# Substitutions in a minibinder modelled against Striga hermonthica KAI2

The starting design is a 66-residue minibinder of short helices and loops, set against the probable esterase KAI2 from Striga hermonthica. All structures and outcomes described here are computed predictions, not laboratory measurements.

Target: MGNSEDYYGGMDQETMDHMLAAFEKNPTSFYMDAALLLVGGSPESVAVEEFKRTMVKERPDIVLHRARWMYSYELRPYLDQITIPCHVIQSSKDPMMPVEVAEYIHRSLSGRSVLELIPTEGHLPHLSSPELTNPVLLRHIRQDI

Starting binder: MKFIFRKLKNHPFVILPFMSYSQLVNLVKKLMKGLGEPFDPDDEDDEEDLKEVYSKSSFSSFFKNN

Here is the predicted structure of the unmutated complex.
Amino acid sequence: MGNSEDYYGGMDQETMDHMLAAFEKNPTSFYMDAALLLVGGSPESVAVEEFKRTMVKERPDIVLHRARWMYSYELRPYLDQITIPCHVIQSSKDPMMPVEVAEYIHRSLSGRSVLELIPTEGHLPHLSSPELTNPVLLRHIRQDI
Amino acid sequence: MKFIFRKLKNHPFVILPFMSYSQLVNLVKKLMKGLGEPFDPDDEDDEEDLKEVYSKSSFSSFFKNN
């Protein structure tokens, strides 16, 4: 869900659409140019380099499909159709998706849900902050809601 | 089927679009270690389960197979 309203505070829909168009045009260049933004931290970090190395092997059509559902399509009217238990886990400083989006998802799901913010920066905390992220994921995997 | 795959298949989730398959494999290995379920890279059932989790993860899956 892109930012279509001022109070979300994230990347606006025009910028999101521009990013997806750049990805569609040249996926490899997109990964090289966007790695630091998405991962956060230092440009020479192991996490930034691992992002670049692994993502260039992915099928671009699959990644684009997921990106459109995540960032381009308006999902807000449909969240109440999700009735299964959901764990919403996100970085507290995500450059792509502001915390308000995670809070909206949590409020809007019809089933049971929990929200937990990982105190880190980046869109990919599993990669950039595994020591903070992995214990949170493990606790949620063991938890039935 | 190992506990982690039962959980991931029964509770559909969205993989971030910029998470690669190899990143998912590494993450699942770490989580399996924490659960006491050792990952066996030669176990074809684990590989099949991982591929299924990866292939079915998107918001579109929530609306088709809830």

Binder helix 1 lies against target I141, and F18 in helix 2 sits among aromatic and aliphatic target side chains. Helix 3 runs past target H126, L137 and L138, helix 4 meets target E58 and R66, and helix 5 covers target W69, L75 and I82. Each trial modifies the parent sequence, meaning the best design so far, which stays the same unless substitutions are said to carry forward.

## F3->V/M19->K

Binder F3 in helix 1 grazes target I141, and loop residue M19 rests on target H126. Bearing F3->V/M19->K, the binder is predicted to bind much less strongly. No reliable pose emerges. A charge in place of methionine may disrupt the packing, although the effects of the two substitutions cannot be separated.

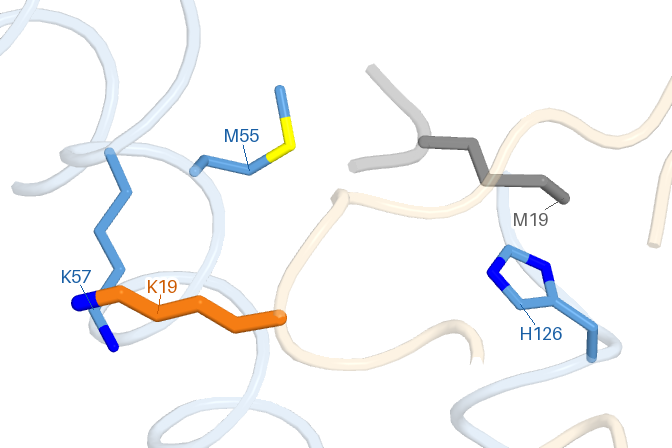
M19->K on the parent's pose, with the old side chain gray, the new one orange, and target M55, K57 and H126 blue. Each close-up shows one of several predicted models, with close polar atoms joined by dashes; some don't hold up in repeat predictions, and the text doesn't count them.

## V14->E/L35->S

Binder V14 in helix 2 brushes target M70, while L35 in helix 3 lies against target L138 and R142. The V14->E/L35->S complex is predicted to be far looser than the parent's. Its arrangement is uncertain. Both substitutions replace hydrocarbon with a polar group, and either could weaken nonpolar packing.

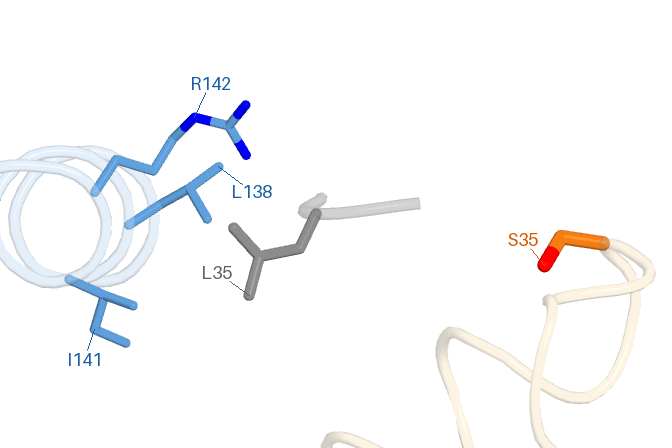
L35->S on the parent's pose, near target L138, I141 and R142.

## M32->S/Y54->K/S57->P

Binder M32 in helix 3 has no lasting target contact. In helix 4, Y54 hydrogen-bonds to target E58 and R66 and packs against the latter, which S57 only skims. In the M32->S/Y54->K/S57->P variant, the predicted hold is much weaker. The binder cannot be placed reliably. Losing the tyrosine ring and putting proline in a helix are both plausible causes.

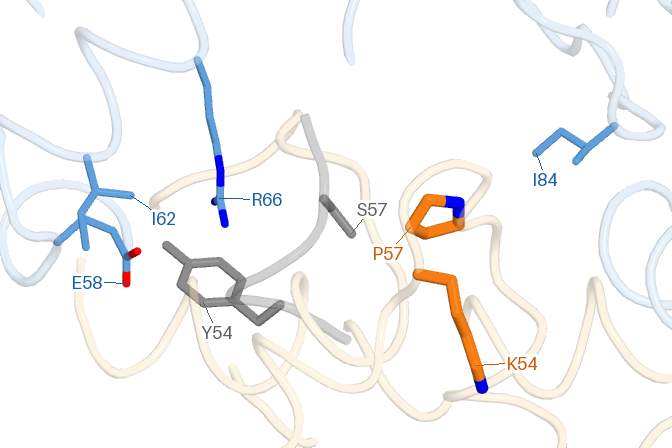
Y54->K and S57->P on the parent's pose, near target E58, I62, R66 and I84.

## S22->P/L31->R

In binder helix 3, S22 lightly meets target T54, and L31 nestles against target L137, L138 and I141. The binder with S22->P/L31->R is a far weaker predicted hit than the parent. Its position is unresolved. Arginine probably suits this hydrophobic patch poorly, though the proline may contribute.

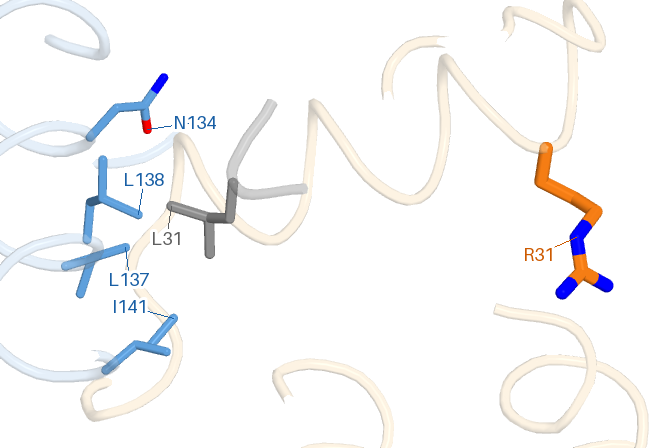
L31->R on the parent's pose, near target N134, L137, L138 and I141.

## Y54->R

This trial changes only binder Y54, the partner of target E58 and R66. All told, the Y54->R variant is expected to bind much more weakly. No dependable pose results. Although arginine could pair with E58, it would also place positive charge beside R66 and remove the ring, as lysine would.

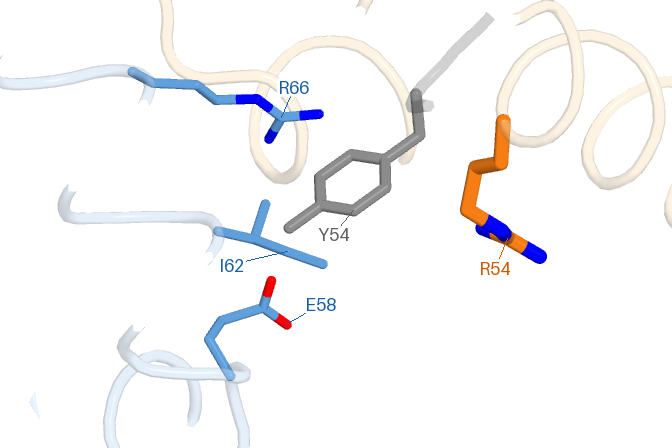
Y54->R on the parent's pose, near target E58, I62 and R66.

## F18->I/L27->E

Binder F18 sits among target side chains including L38, F51, M55 and Y71, and L27 in helix 3 contacts target H126 and L137. With F18->I/L27->E in place, the binder falls far below the parent in predicted binding. The docking is indeterminate. Isoleucine may underfill the phenylalanine's space, or glutamate may be unfavorable beside L137.

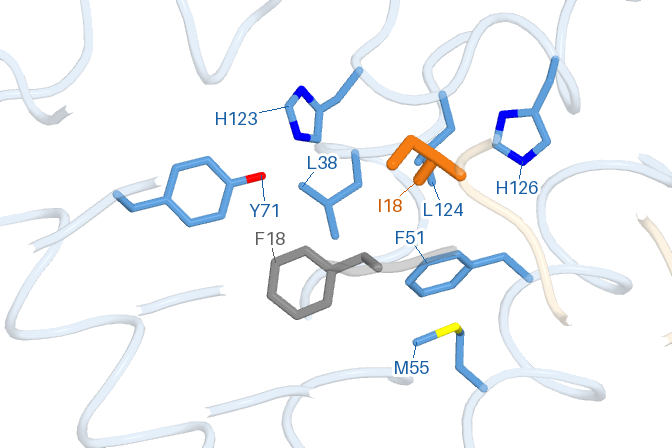
F18->I on the parent's pose, near target L38, F51, M55, Y71, H123, L124 and H126.

## L27->H

Here binder L27, lying against target H126 and L137, changes alone. Bearing L27->H, the binder is predicted to bind less strongly. The model offers no trustworthy pose. Histidine is polar, like glutamate, which suggests that this position prefers a nonpolar side chain.

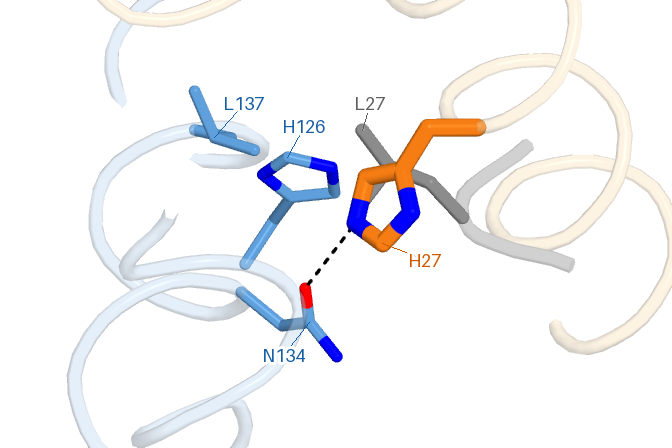
L27->H with target H126, N134 and L137.

## V14->I

Binder V14 makes only glancing contact with target M70. The V14->I complex is predicted to be tighter than the parent's. I14 packs against target V88 and forms a backbone-to-backbone hydrogen bond with target H87. The extra carbon may help seat this segment along the target strand. V14->I carries forward.

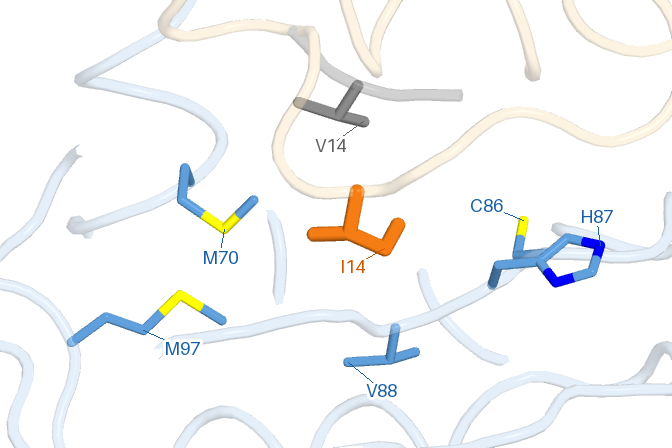
V14->I with the old binder laid onto the new pose, near target M70, C86, H87, V88 and M97.

## L35->I

Binder L35 rests against target L138 and R142. In the L35->I variant, the predicted hold is much weaker. No well-defined pose remains. Because the two residues are isomers, shape is the likely issue: isoleucine branches closer to the backbone and may fit the helix or its partners less well.

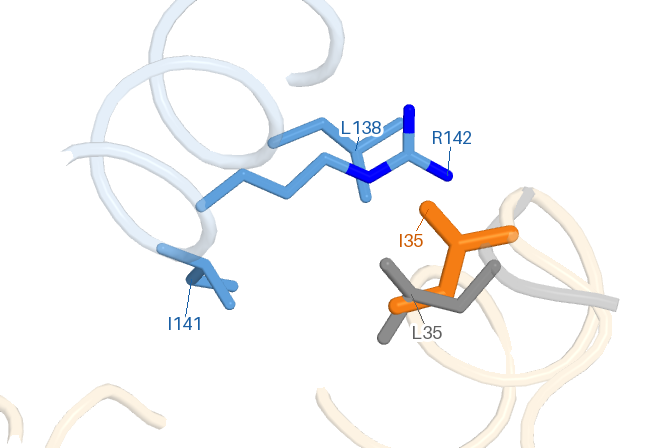
L35->I with target L138, I141 and R142.

## F59->I/S60->R/F62->M

In binder helix 5, F59 contacts target M70, L75 and I82, and F62 contacts target I84. S60 hydrogen-bonds to target H65 and adjoins W69. The binder with F59->I/S60->R/F62->M is a much weaker predicted hit. Its placement is unclear. Altered packing or crowding by arginine could be responsible.

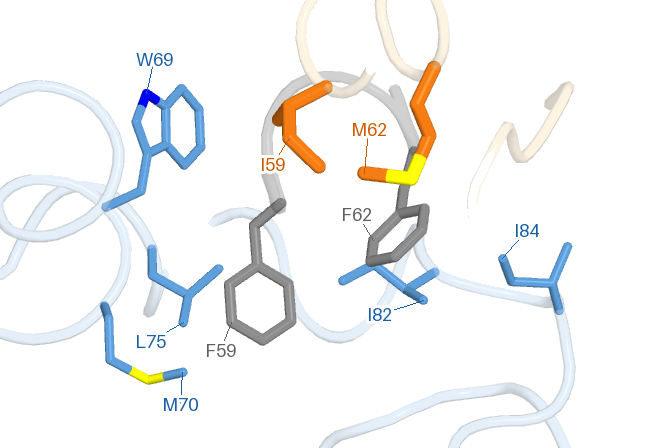
F59->I and F62->M on the parent's pose, near target W69, M70, L75, I82 and I84.

## H11->I/F18->M/L35->E

Binder loop residue H11 leans on target P85, F18 now contacts target M70, Y71 and H123, and L35 meets target L138 and R142. All told, H11->I/F18->M/L35->E is expected to weaken binding greatly. No convincing pose appears. Losing L35 may suffice, given the isoleucine result, so the other positions remain hard to judge.

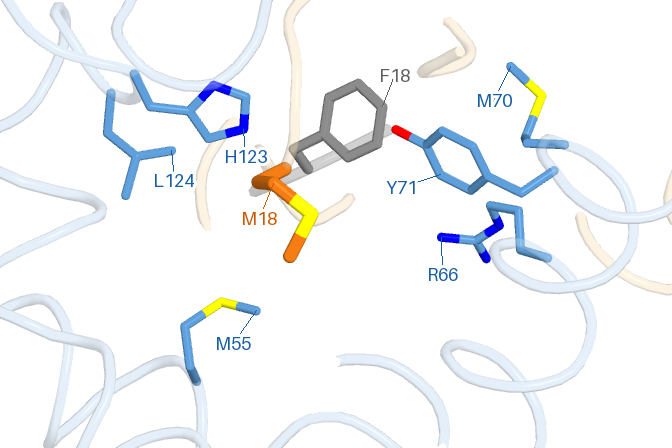
F18->M with target M55, R66, M70, Y71, H123 and L124.

## K30->S/F63->L

Binder K30 in helix 3 grazes target N134, and F63 in helix 5 contacts target W69, Y78, Q81 and I82. With K30->S/F63->L in place, the binder far outperforms the parent in predicted binding. S30 remains marginal, L63 keeps W69, Y78 and Q81, and binder L35 gains target I141. These small shifts do not explain so large a gain or assign it to either substitution. Both carry forward.

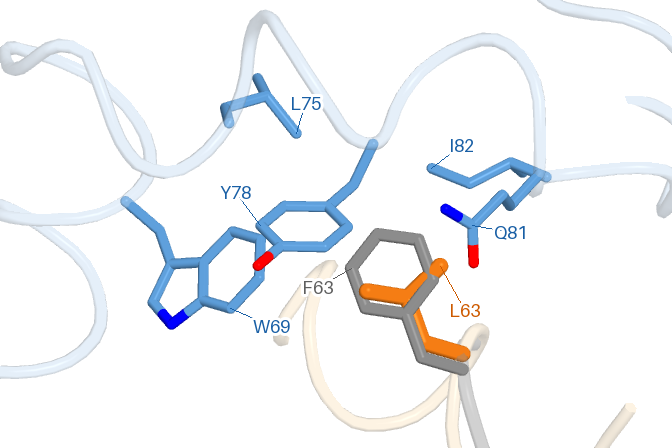
F63->L with target W69, L75, Y78, Q81 and I82.

## N10->E/P12->I/P17->E

Binder N10, in helix 1, skims target I84 and P85. Loop residue P12 packs against target I84 and hydrogen-bonds through its backbone to H87, while P17 in helix 2 brushes target R66. Bearing N10->E/P12->I/P17->E, the binder is predicted to bind more strongly. E10 stays peripheral, E17 meets target M70, and I12 adds packing with target C86 and a backbone hydrogen bond with P85. The backbone NH that proline lacks may help, though no substitution is isolated. All three carry forward.

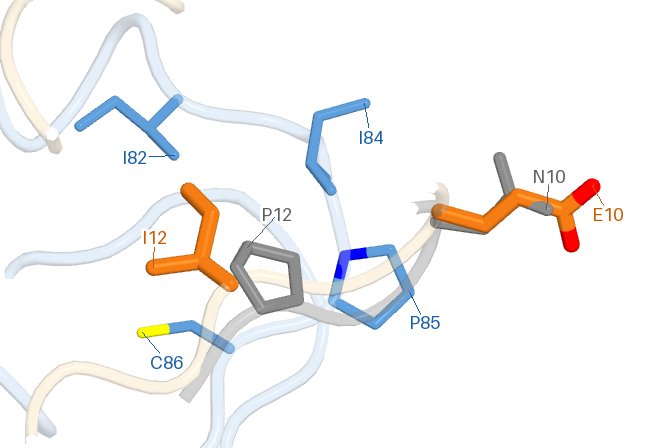
P12->I and N10->E with target I82, I84, P85 and C86.

## I4->Y/M19->L/L35->W

Binder I4 in helix 1 contacts target I141, M19 contacts target H126, and L35 contacts target L138 and R142. The I4->Y/M19->L/L35->W complex is predicted to be far looser. Each new residue keeps those partners, but binder L31 loses target L137 and S20 loses its packing on target T54. Tryptophan may displace helix 3, though the contacts alone do not settle the cause.

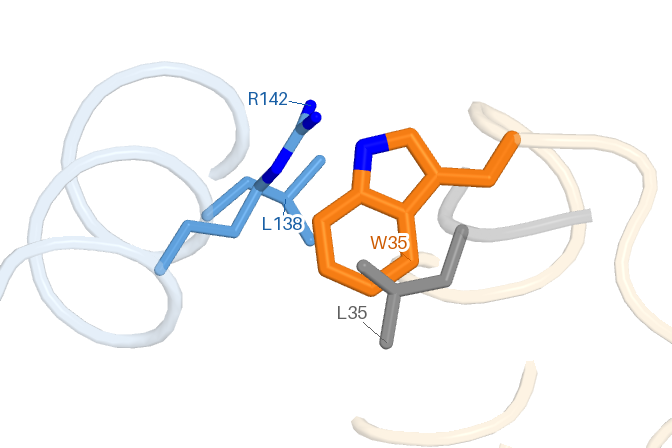
L35->W with target L138 and R142.

## K7->L/F13->V/E17->I

Binder K7 in helix 1 hydrogen-bonds to the target backbone at H140, I141 and Q143. Loop residue F13 lies against target H87 and I141, and E17 against target M70. In the K7->L/F13->V/E17->I variant, the predicted hold is much weaker. The pose shifts: V13 forms backbone hydrogen bonds with target H87 and I89, and I17 reaches target A67 and H123. L7 only packs against I141, so losing lysine's hydrogen bonds is a plausible cost.

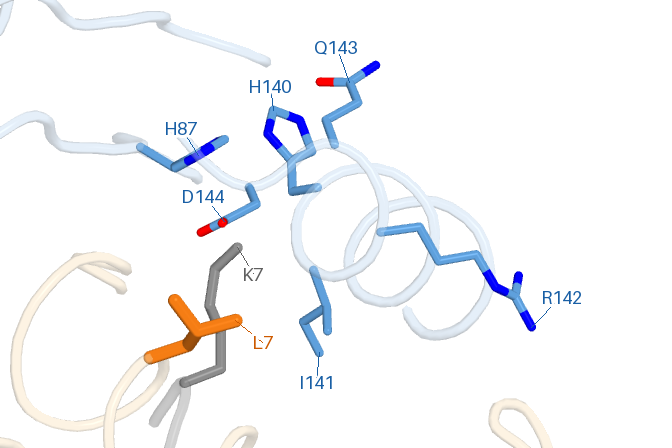
K7->L with target H87, H140, I141, R142, Q143 and D144.

## K7->H/H11->W

Binder K7 engages the target backbone around I141, while H11 packs against target P85 and H87 and hydrogen-bonds to the latter. The binder with K7->H/H11->W is a far weaker predicted hit. H7 bonds to target I141 and D144 but not H140 or Q143. W11 spreads onto target I89, H140 and I141, and binder I12 loses its backbone bond to target P85. The bulky ring may disturb the loop, or histidine may lack lysine's reach.

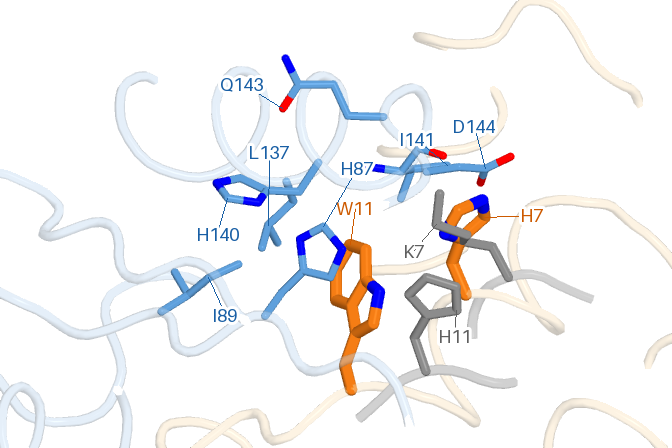
H11->W and K7->H with target H87, I89, L137, H140, I141, Q143 and D144.

## I12->L/E17->P/P38->D

Binder I12 packs against target I84 and C86 and makes backbone bonds to P85 and H87. E17 meets target M70, and loop residue P38 has no steady partner. All told, the I12->L/E17->P/P38->D variant is expected to bind about as well as the parent. L12 retains those contacts and adds target I82, P17 merely brushes target R66, and D38 remains unengaged. Preserved backbone pairing may explain the tolerance.

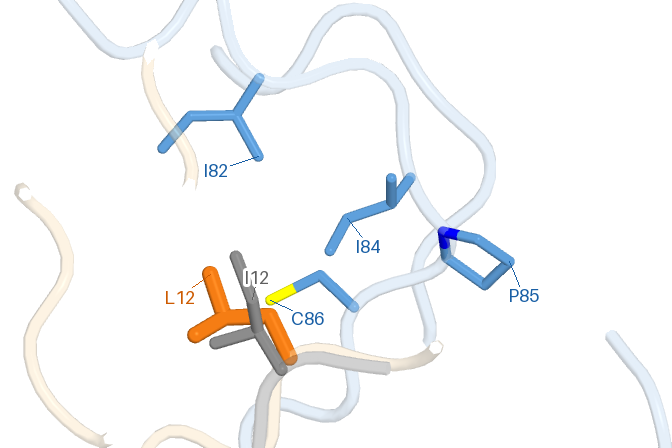
I12->L with target I82, I84, P85 and C86.

## S22->E

Binder S22 has only slight contact with target T54. With S22->E in place, the binder roughly matches the parent in predicted binding. E22 packs against T54 and forms salt bridges with target R53 and K57, but also approaches target E50. Repulsion from that like charge may offset the attraction.

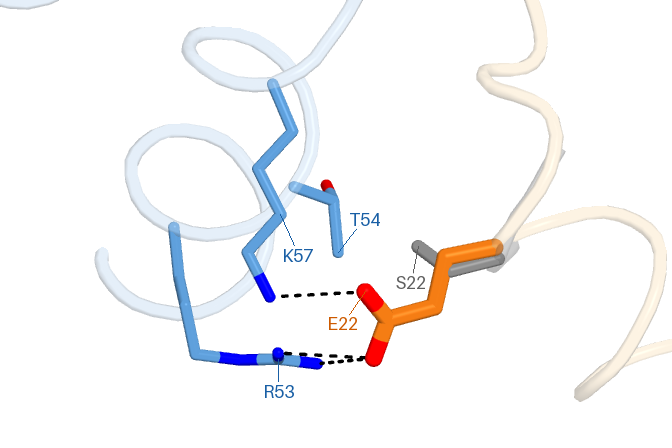
S22->E with target R53, T54 and K57.

## E17->I/L27->M/F59->M

Binder E17 contacts target M70, L27 contacts target L137, and F59 contacts target M70, L75, I82 and C86. Bearing E17->I/L27->M/F59->M, the binder has essentially unchanged predicted strength. I17 adds target R66, M27 keeps L137, and M59 lies against target W69 and L75. Flexible, nonpolar methionine appears to be an adequate replacement at both sites.

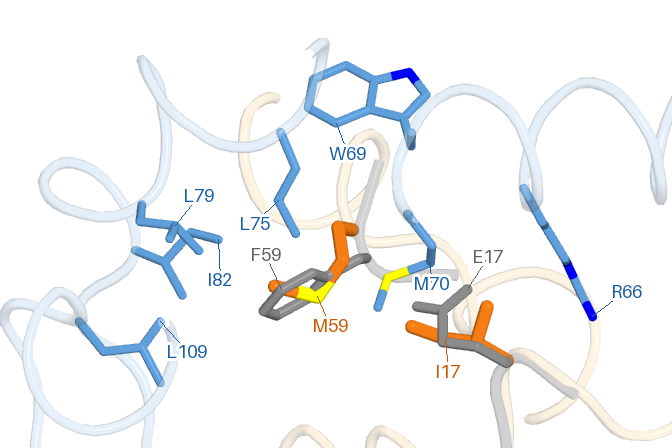
F59->M and E17->I with target R66, W69, M70, L75, L79, I82 and L109.

## The final design

The best design overall carries N10->E/P12->I/V14->I/P17->E/K30->S/F63->L. Its interface is modelled with confidence, and its predicted binding is far stronger than that of the starting design.

Final binder: MKFIFRKLKEHIFIILEFMSYSQLVNLVKSLMKGLGEPFDPDDEDDEEDLKEVYSKSSFSSFLKNN

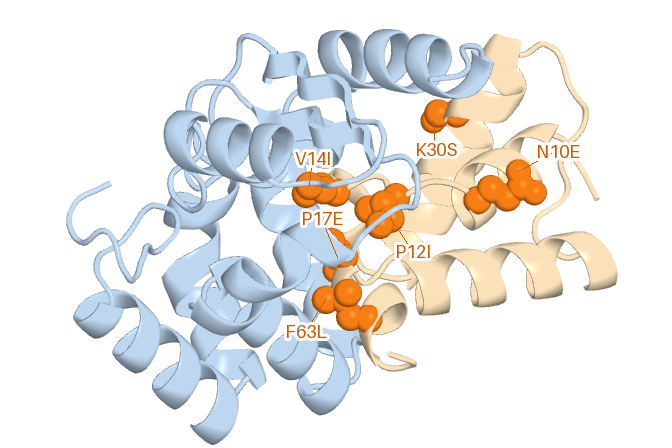
The final complex, with the target pale blue, the binder pale orange, and side chains that differ from the start as orange spheres.

## What the predictions favor against KAI2

The predictions favor backbone pairing with target P85 and H87, supported by isoleucine at binder position 14 and isoleucine or leucine at 12. Along target L137 and L138, they favor leucine or methionine at binder 27 and leucines at 31 and 35. Binder Y54 suits target E58 and R66, and helix 5 presents hydrophobic residues at 59, 62 and 63 to the patch around target W69, L75, I82 and I84.

Binder K7, H11, F18 and M19 appear worth keeping, although they change only alongside other positions, as does L31. Binder positions 17 and 22 allow more variety. The substitutions to avoid are polar residues on the hydrophobic face of helix 3, positive charge in place of Y54, and departures from leucine at 35, even to isoleucine. Added salt bridges beside a like charge bring no predicted gain.